Interviewer: The target is a DUF4304 domain-containing protein from a Planctomycetota bacterium.

Target sequence: MARDQRLDATFDGLLRVAGFLGRPPTWHRSVPVGLHVVNLRKSQFGNQYYVNFGIYVAELGDLAAPKAHQCHFNSRADVHDPADERLWKHVLDLDRPMEPEARAQSLDALLQRSLIQPLDRLRSLDDLRRAHVEGWLPGGLMTKSLRNYLDAGQVP

Starting minibinder: MIIAEFNGKDFVLKLPKSDDFKPSKKQLKLLKKLIKDLDDSPKEFTKKYKEVKKALPKYSKNSAFSFVIDFLLQLYEDKLAQ

Folding the sequences together gives this model.
């Protein structure tokens, strides 16, 4: 099924403002730890979209342009932030009518608070270690190599 | 806990604290079976991919479960591209 070009353009514009490069469906941002990755994934079952994201740790791998699921930490916006789960699913369901500008404004707000701001706190390896030790690392999937790396860096 | 293991790589699933986001016993059993088939038998995984599409989540209220299933499908798609 074909991707929605307006939604792709909206994400491209919003992510570029936040320093991401690339084009739909995948964008990357260089940060001290390696790469932040965003992927706007279309459901295989309809016009529902999901925002996948990841953190690729350059010390643990050498992919130049990883996909979100290839990252050492990866998650989905509606999974890591359950407070906004319903709103994410609603605004990213293109079978639900919304005025295009209203959808874009909602996505801008959601992206900022539920994706960009959390990622901005996770730019370096020290950030990841601190988040891990302090217990506020977002929910998601983490490779064993990253988990072992973060555990080994803990100070009692 | 370990949710996925492929060719010696493990993934640890960490979810926000809530019983509402934990996979059910049935969902966890399905995940372990899909992971095993992905590693052991590409032909069996192809059959299972059809079942996973059928089982996926117009029906599932658990966002974490649907995320993990889609993650496994993306790993399968990577294997097909090799």
């Amino acid at each position: 099924m074909a991707r929605d070009q307006r939604l792709d353009a909206t994400f491209d514009g919003l992510l570029r403002v936040a320093g991401f490069l690339g084009r739909p469906p995948t964008w990357h941002r260089s940060v001290p730890v390696g790469l932040h990755v965003v992927n706007l994934r279309k459901s295989q079952f309809g016009n529902q979209y999901y925002v996948n994201f990841g953190i690729y740790v350059a010390e643990l791998g050498d992919l130049a342009a990883p996909k979100a699921h290839q990252c050492h930490f990866n998650s989905r916006a509606d999974v890591h932030d359950p407070a906004d789960e319903r709103l994410w699913k609603h605004v990213l369901d293109l079978d639900r009518p919304m005025e295009p500008e209203a959808r874009a404004q909602s996505l801008d707000a959601l992206l900022q608070r539920s994706l960009i701001q959390p990622l901005d706190r996770l730019r370096s390896l020290d950030d990841l270690r601190r988040a891990h030790v302090e217990g506020w690392l977002p929910g998601g999937l983490m490779t064993k190599s990253l988990r072992n790396y973060l555990d080994a860096g803990q100070v009692p | 806990m370990i949710i996925a293991e492929f060719n010696g790589k493990d993934f640890v699933l960490k979810l926000p604290k809530s019983d509402d986001f934990k996979p059910s016993k049935k969902q966890l059993k399905l995940l372990k079976k899909l992971i095993k088939d992905l590693d052991d038998s590409p032909k069996e995984f192809t059959k299972k991919y059809k079942e996973v599409k059928k089982a996926l989540p117009k029906y599932s209220k658990n966002s974490a479960f649907s995320f993990v299933i889609d993650f496994l499908l993306q790993l399968y798609e990577d294997k097909l591209a090799q």

Designer: All structures and shifts in binding here are computed, with no measurement to confirm them.

Interviewer: The first step changes the binder's Asp10 to Gly, Ser66 to Glu, Phe71 to Gln and Gln74 to Tyr. What happens?

Designer: That is expected to hurt badly, and no reliable pose emerges. In the starting design, Phe71 rests against the target's His69 and Leu141, and Gln74 hydrogen-bonds to that histidine. Disturbing both may undermine the third helix's hold, so we keep the original.

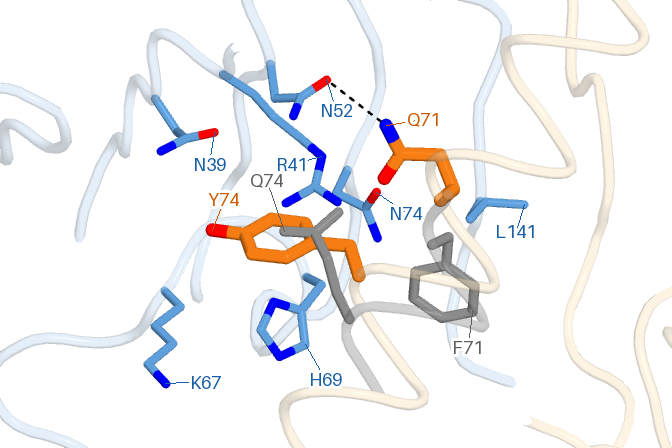
Gln74 to Tyr and Phe71 to Gln near target His69 and Leu141, with old side chains gray, new ones orange and target residues blue. Only one of the repeated predictions is pictured each time, with dashes for its possible hydrogen bonds; the text goes by what most predictions agree on, which may be fewer bonds.

Interviewer: What about Lys14 to Tyr, Ser66 to Asn and Ile69 to Leu?

Designer: This version is predicted to bind more tightly and becomes the incumbent, the design to beat. On the second strand, Tyr14 gives up lysine's hydrogen bond to target Leu137 but keeps the backbone pairing with Gly140. Its ring lies against target Met142, and it hydrogen-bonds to Arg147. Asn66 preserves a bond to target Arg76, while Leu69 makes no lasting contact. Tyrosine is the likeliest contributor, though it isn't tested alone.

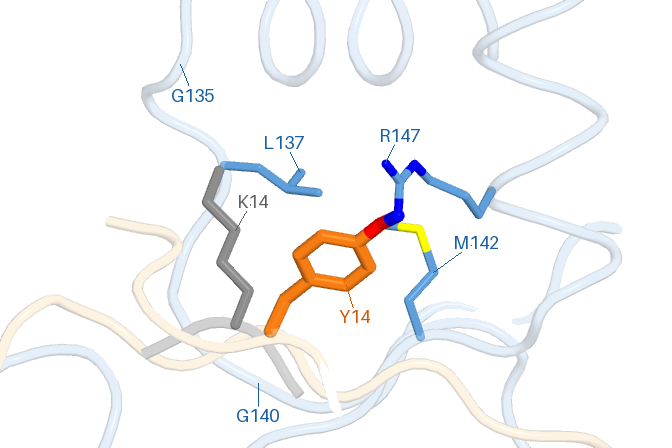
Lys14 to Tyr beside target Gly140, Met142 and Arg147.

Interviewer: And Tyr49 to Leu, Lys61 to Ser and Asp70 to Tyr?

Designer: The prediction is much weaker binding. Asp70, on the third helix, forms salt bridges with the target's Arg41 and Arg76. Uncharged tyrosine cannot replace them, which probably matters more than the two peripheral changes.

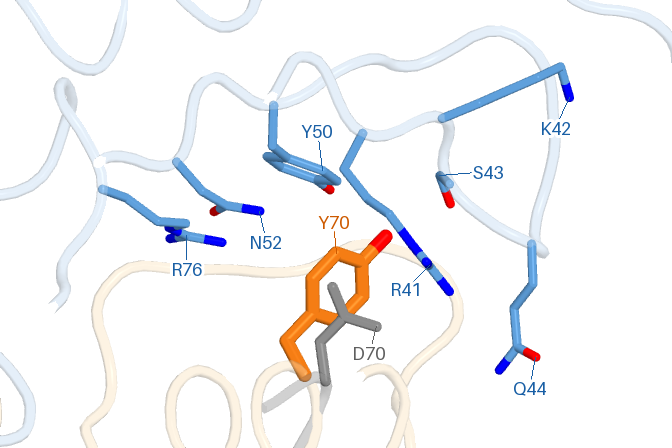
Asp70 to Tyr near target Arg41, Tyr50 and Arg76.

Interviewer: Suppose Asp70 to Tyr comes with Tyr14 to Asp, Leu15 to Gln and Phe71 to His?

Designer: Together they are expected to hurt greatly, leaving the pose uncertain. They remove Tyr14's ring and Asp70's charge at once, plausibly loosening both strand and helix.

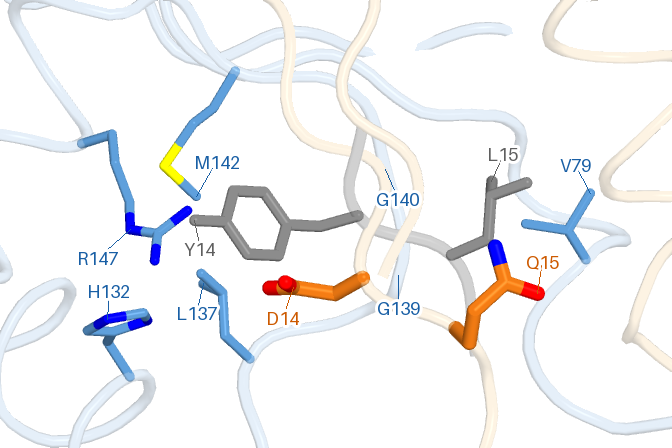
Tyr14 to Asp and Leu15 to Gln near target Gly139, Met142 and Arg147.

Interviewer: How do Met1 to Gln, Leu15 to Asp, Ser63 to Arg and Asp78 to Asn fare?

Designer: Binding is predicted to be far weaker. Ser63, on the third helix, hydrogen-bonds to the target's Glu85 and Lys89. Arginine forms a salt bridge with Glu85 but loses Lys89, and the binder shifts, perhaps to accommodate the longer side chain.

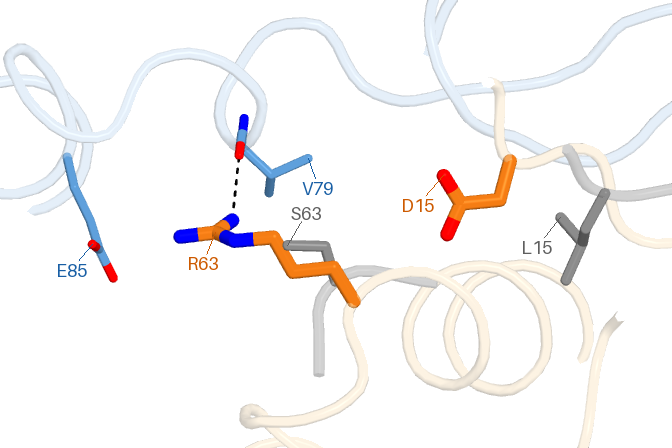
Ser63 to Arg and Leu15 to Asp near target Val79 and Glu85, with the old binder overlaid on the new pose.

Interviewer: Take Lys9 to Asn, Asp10 to Tyr, Ser60 to Leu and Asn66 to Asp.

Designer: Those are expected to hurt. Asp66 turns a hydrogen bond with target Arg76 into a salt bridge, but Tyr10 loses the backbone bond to target Lys144. Frayed strand pairing may outweigh the added attraction.

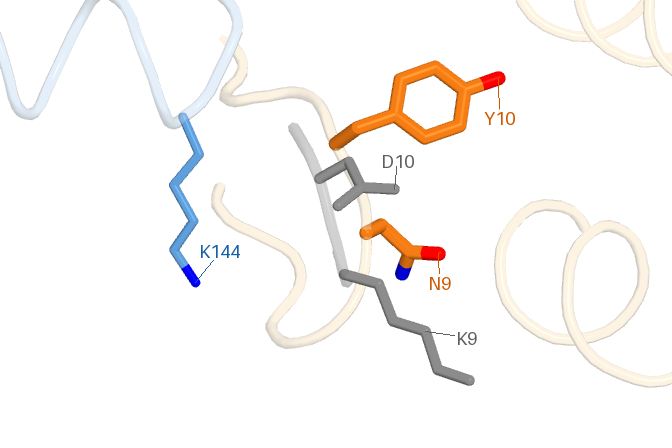
Asp10 to Tyr and Lys9 to Asn beside target Lys144.

Interviewer: What comes of Ala4 to Leu, Asp10 to Lys, Leu56 to Phe and Lys61 to Asn?

Designer: This design is predicted to bind much more tightly and takes over as incumbent. Lys10 keeps the backbone bond to target Lys144 and also packs against it, presumably through its hydrocarbon stem. Leu4, on the first strand, just reaches target Leu141, and the binder's Phe71 now meets target Asn74. Yet packing on target Phe45 is lost, as is Asn66's bond, so the contacts only partly explain the gain.

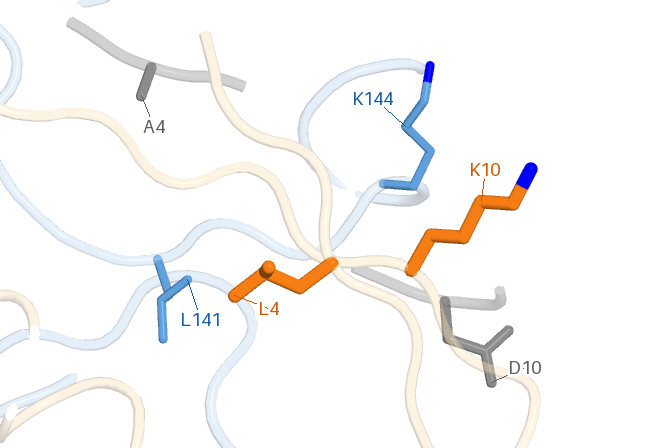
Asp10 to Lys and Ala4 to Leu near target Lys144 and Leu141.

Interviewer: From there, what about Lys43 to Glu, Asn62 to Glu, Phe67 to Leu and Phe71 to Gln?

Designer: Expect them to hurt considerably. Both glutamates sit in loops off the interface. Phe67 covers the target's Asn74, Ser75, Arg76, Val79 and Leu141, whereas leucine no longer reaches Asn74, Val79 or Leu141. Gln71 loses target His69. This broad patch seems to suit flat, nonpolar rings.

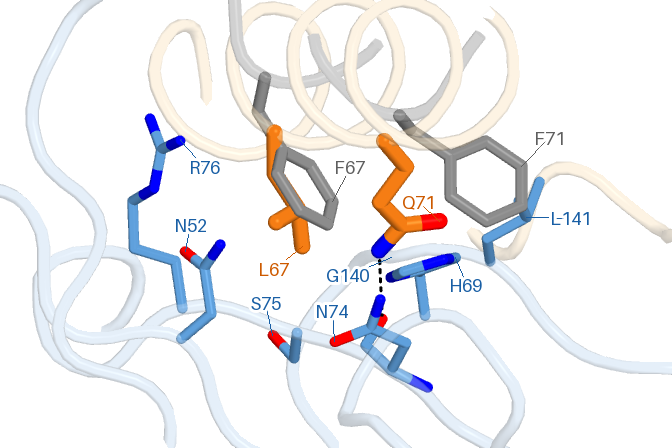
Phe67 to Leu and Phe71 to Gln near target His69, Asn74 and Leu141.

Interviewer: And Phe11 to His, Phe67 to Tyr, Leu75 to Phe and Asp78 to Ser?

Designer: Much weaker binding is predicted, with a shifted pose. Phe75 gains packing on the target's His69 and Leu141, but Tyr67 retains only Val79 from its patch. His11 loses the packing on target Thr143, and Ser78 drops the hydrogen bond to His69.

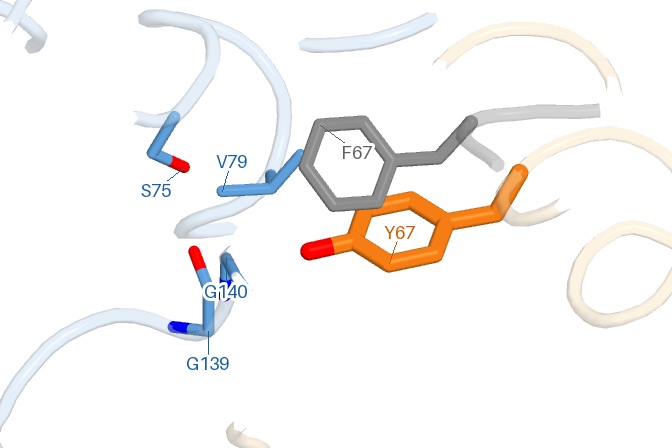
Phe67 to Tyr near target Ser75 and Val79, with the old binder overlaid on the new pose.

Interviewer: Now Leu13 to Ile, Tyr14 to Asp, Pro16 to Gly and Phe71 to Tyr?

Designer: The set is expected to hurt sharply. Asp14 makes a salt bridge with target Arg147 but leaves Met142 uncovered. Gly16 loses proline's contact with target Pro82 and may make its loop floppier. Charge pairing apparently cannot offset the lost packing.

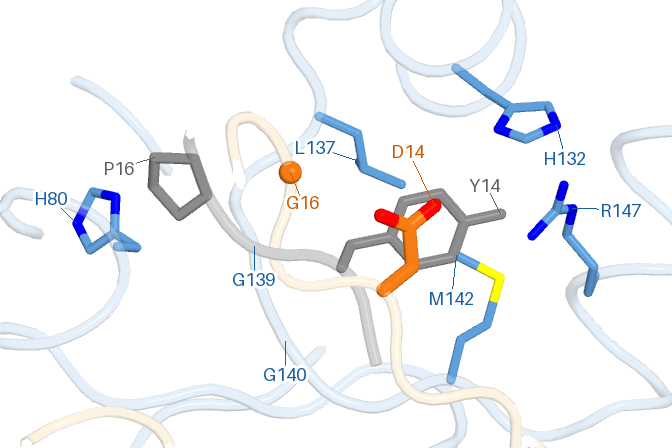
Tyr14 to Asp and Pro16 to Gly near target Gly139, Met142 and Arg147.

Interviewer: What follows from Leu13 to Tyr, Asn61 to Gln, Gln74 to Asn and Asp78 to Val?

Designer: Predicted binding weakens greatly, with no trustworthy pose. The incumbent's Gln74 and Asp78 both hydrogen-bond to target His69. Asparagine may be too short, and valine's side chain cannot hydrogen-bond. Tyr13 might also crowd target Leu141.

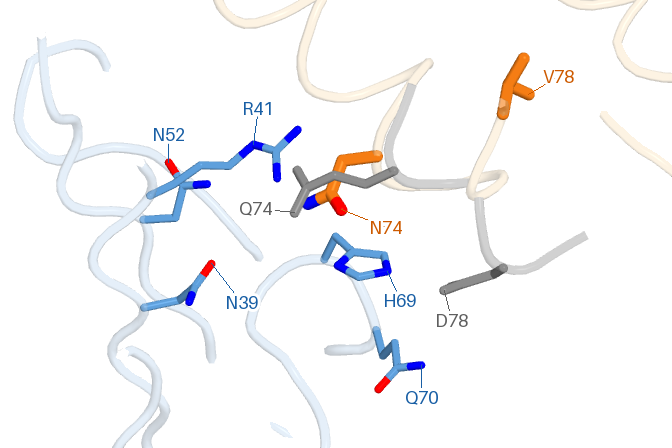
Gln74 to Asn and Asp78 to Val near target Arg41 and His69, with the variant overlaid on the earlier pose.

Interviewer: How about Val12 to Phe, Ala64 to Gly and Phe67 to Tyr?

Designer: It is predicted to bind far more weakly, which the contacts don't explain. Tyr67 keeps its packing and adds hydrogen bonds to the target's Asn74 and Ser75, while Phe12 adds packing on Lys144 and Arg147. Burying a hydroxyl can be costly, and glycine can destabilize a helix, but these are only possibilities.

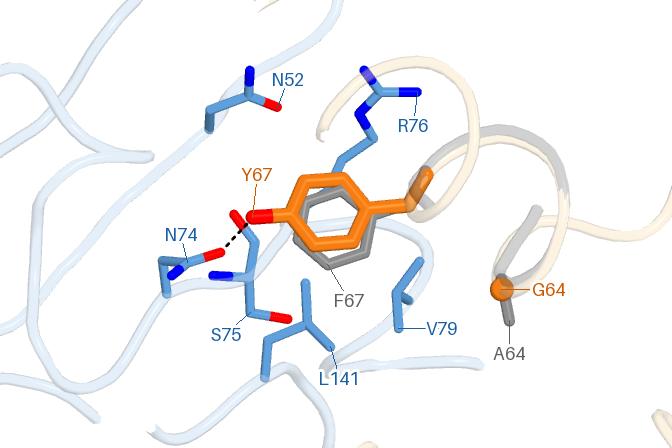
Phe67 to Tyr and Ala64 to Gly near target Asn74, Ser75 and Val79.

Interviewer: Consider Val12 to Gln, Ser18 to Phe and Ser63 to Arg.

Designer: They are expected to hurt substantially. Arg63 again pairs with target Glu85 and loses Lys89, whose positive charge may repel it. Gln12 hydrogen-bonds to target Arg147, while Tyr14 loses its own bond there.

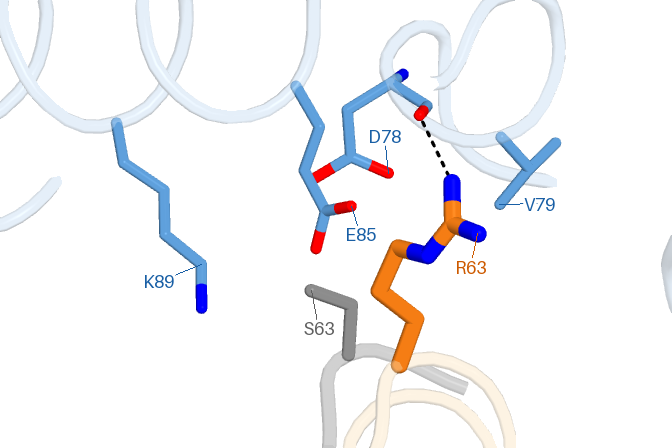
Ser63 to Arg among target Asp78, Val79, Glu85 and Lys89.

Interviewer: What of Lys10 to Asp, Ala55 to Ser and Phe71 to His?

Designer: This one is predicted to bind more weakly. Asp10 keeps lysine's contacts, and Ser55 is off the interface. His71 still meets the target's His69 and Leu141 but loses Asn74, so a smaller, more polar ring may fill the site less well.

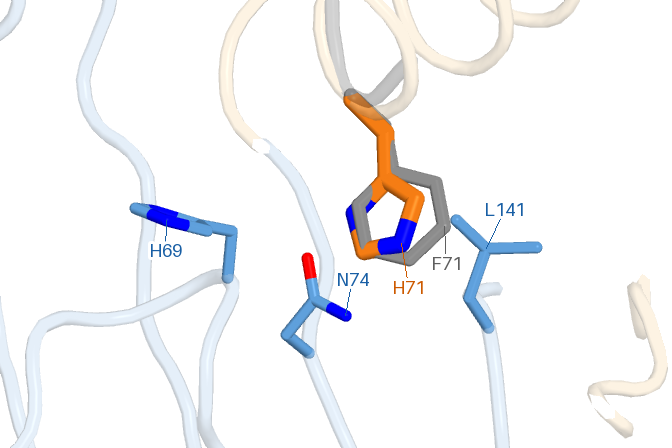
Phe71 to His beside target His69, Asn74 and Leu141.

Interviewer: And Lys10 to Gln, Pro16 to Asn, Asn61 to Tyr and Asp78 to Thr?

Designer: A large loss of affinity is predicted. Gln10 loses the backbone bond to target Lys144, Asn16 trades packing on Pro82 for a bond to Leu137, and Thr78 only grazes His69. Strand and helix both appear less securely held.

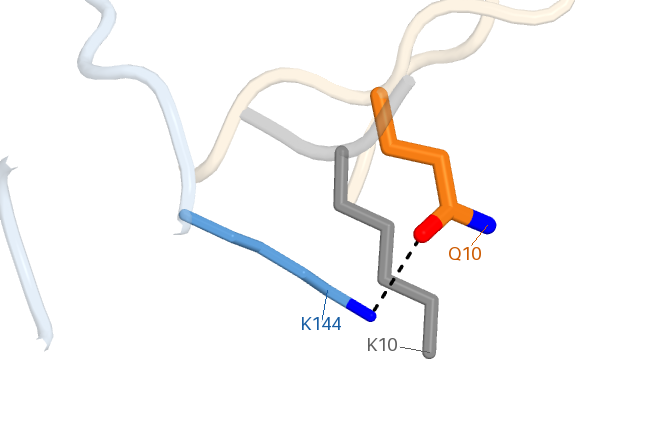
Lys10 to Gln beside target Lys144.

Interviewer: What happens with Leu15 to Ala, Asn61 to Leu, Ser63 to Phe and Asp78 to Ile?

Designer: These are expected to hurt heavily, and the binder moves. Phe63 packs against the target's Asp78, Val79 and Glu85 but forfeits serine's hydrogen bonds. Ile78 likewise touches target His69 without bonding to it. Nonpolar bulk seems a poor substitute at these polar sites.

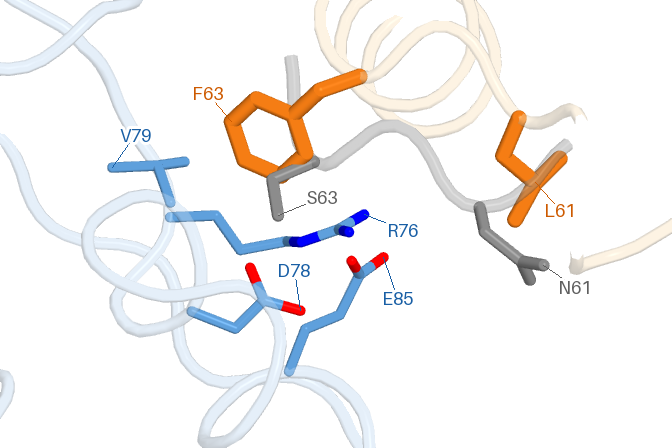
Ser63 to Phe and Asn61 to Leu near target Asp78, Val79 and Glu85, with the old binder overlaid on the new pose.

Interviewer: And Leu4 to Asn, Lys10 to Glu, Phe11 to Met and Leu13 to Gln?

Designer: The variant is predicted to bind much more weakly. Glu10 keeps its backbone bond but stops packing on target Lys144, and Met11 only brushes Thr143. Gln13 leaves target Leu141 for Arg147. The strand probably misses its nonpolar contacts.

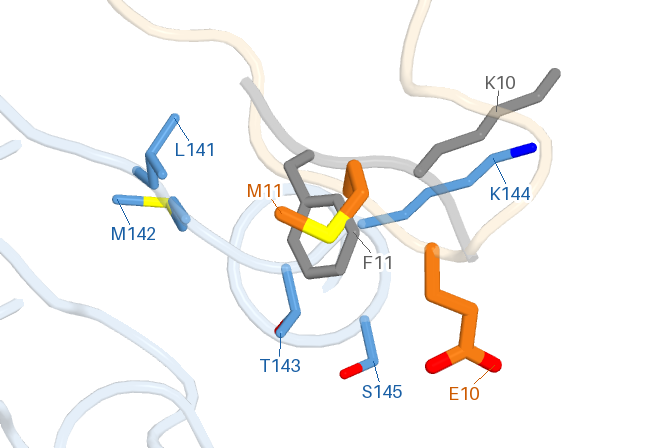
Lys10 to Glu and Phe11 to Met along target Leu141 to Ser145.

Interviewer: Which design comes out best?

Designer: The incumbent from step seven, which also carries the changes from step two. It has a confidently modelled interface and is predicted to bind far more tightly than the starting design.

Final sequence: MIILEFNGKKFVLYLPKSDDFKPSKKQLKLLKKLIKDLDDSPKEFTKKYKEVKKAFPKYSNNSAFNFVLDFLLQLYEDKLAQ

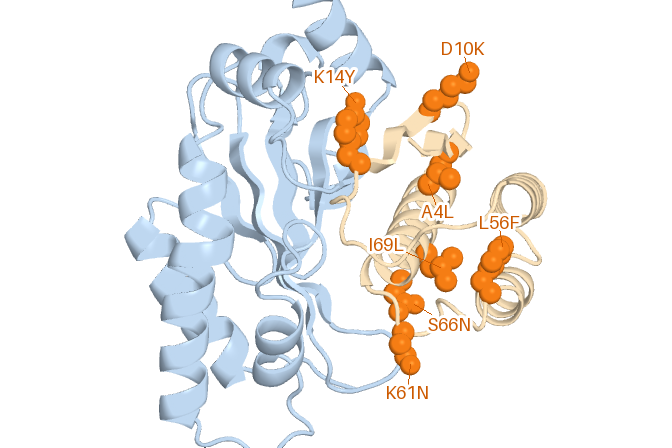
The final complex, with the target pale blue, the binder pale orange and side chains that differ from the start as orange spheres.

Interviewer: What does this target want from a binder?

Designer: The predictions favor a paired strand alongside a closely packed helix, though grouped changes leave each residue's share uncertain. On the strand, binder positions 10, 12 and 14 make backbone bonds to the target's Lys144, Met142 and Gly140. The favored side chains are lysine at 10, nonpolar Phe11 and Leu13, and Tyr14 against target Met142 and Arg147, with Pro16 in the following loop.

On the helix, they favor phenylalanines at 67 and 71 around target Leu141, small polar Ser63 by Glu85 and Lys89, and acidic Asp70 between Arg41 and Arg76. The binder's Gln74 and Asp78 supply hydrogen bonds to target His69.

They argue against bulk at 63, losing the charge at 70, making either helix phenylalanine smaller or more polar, and giving up packing or backbone pairing for a new salt bridge.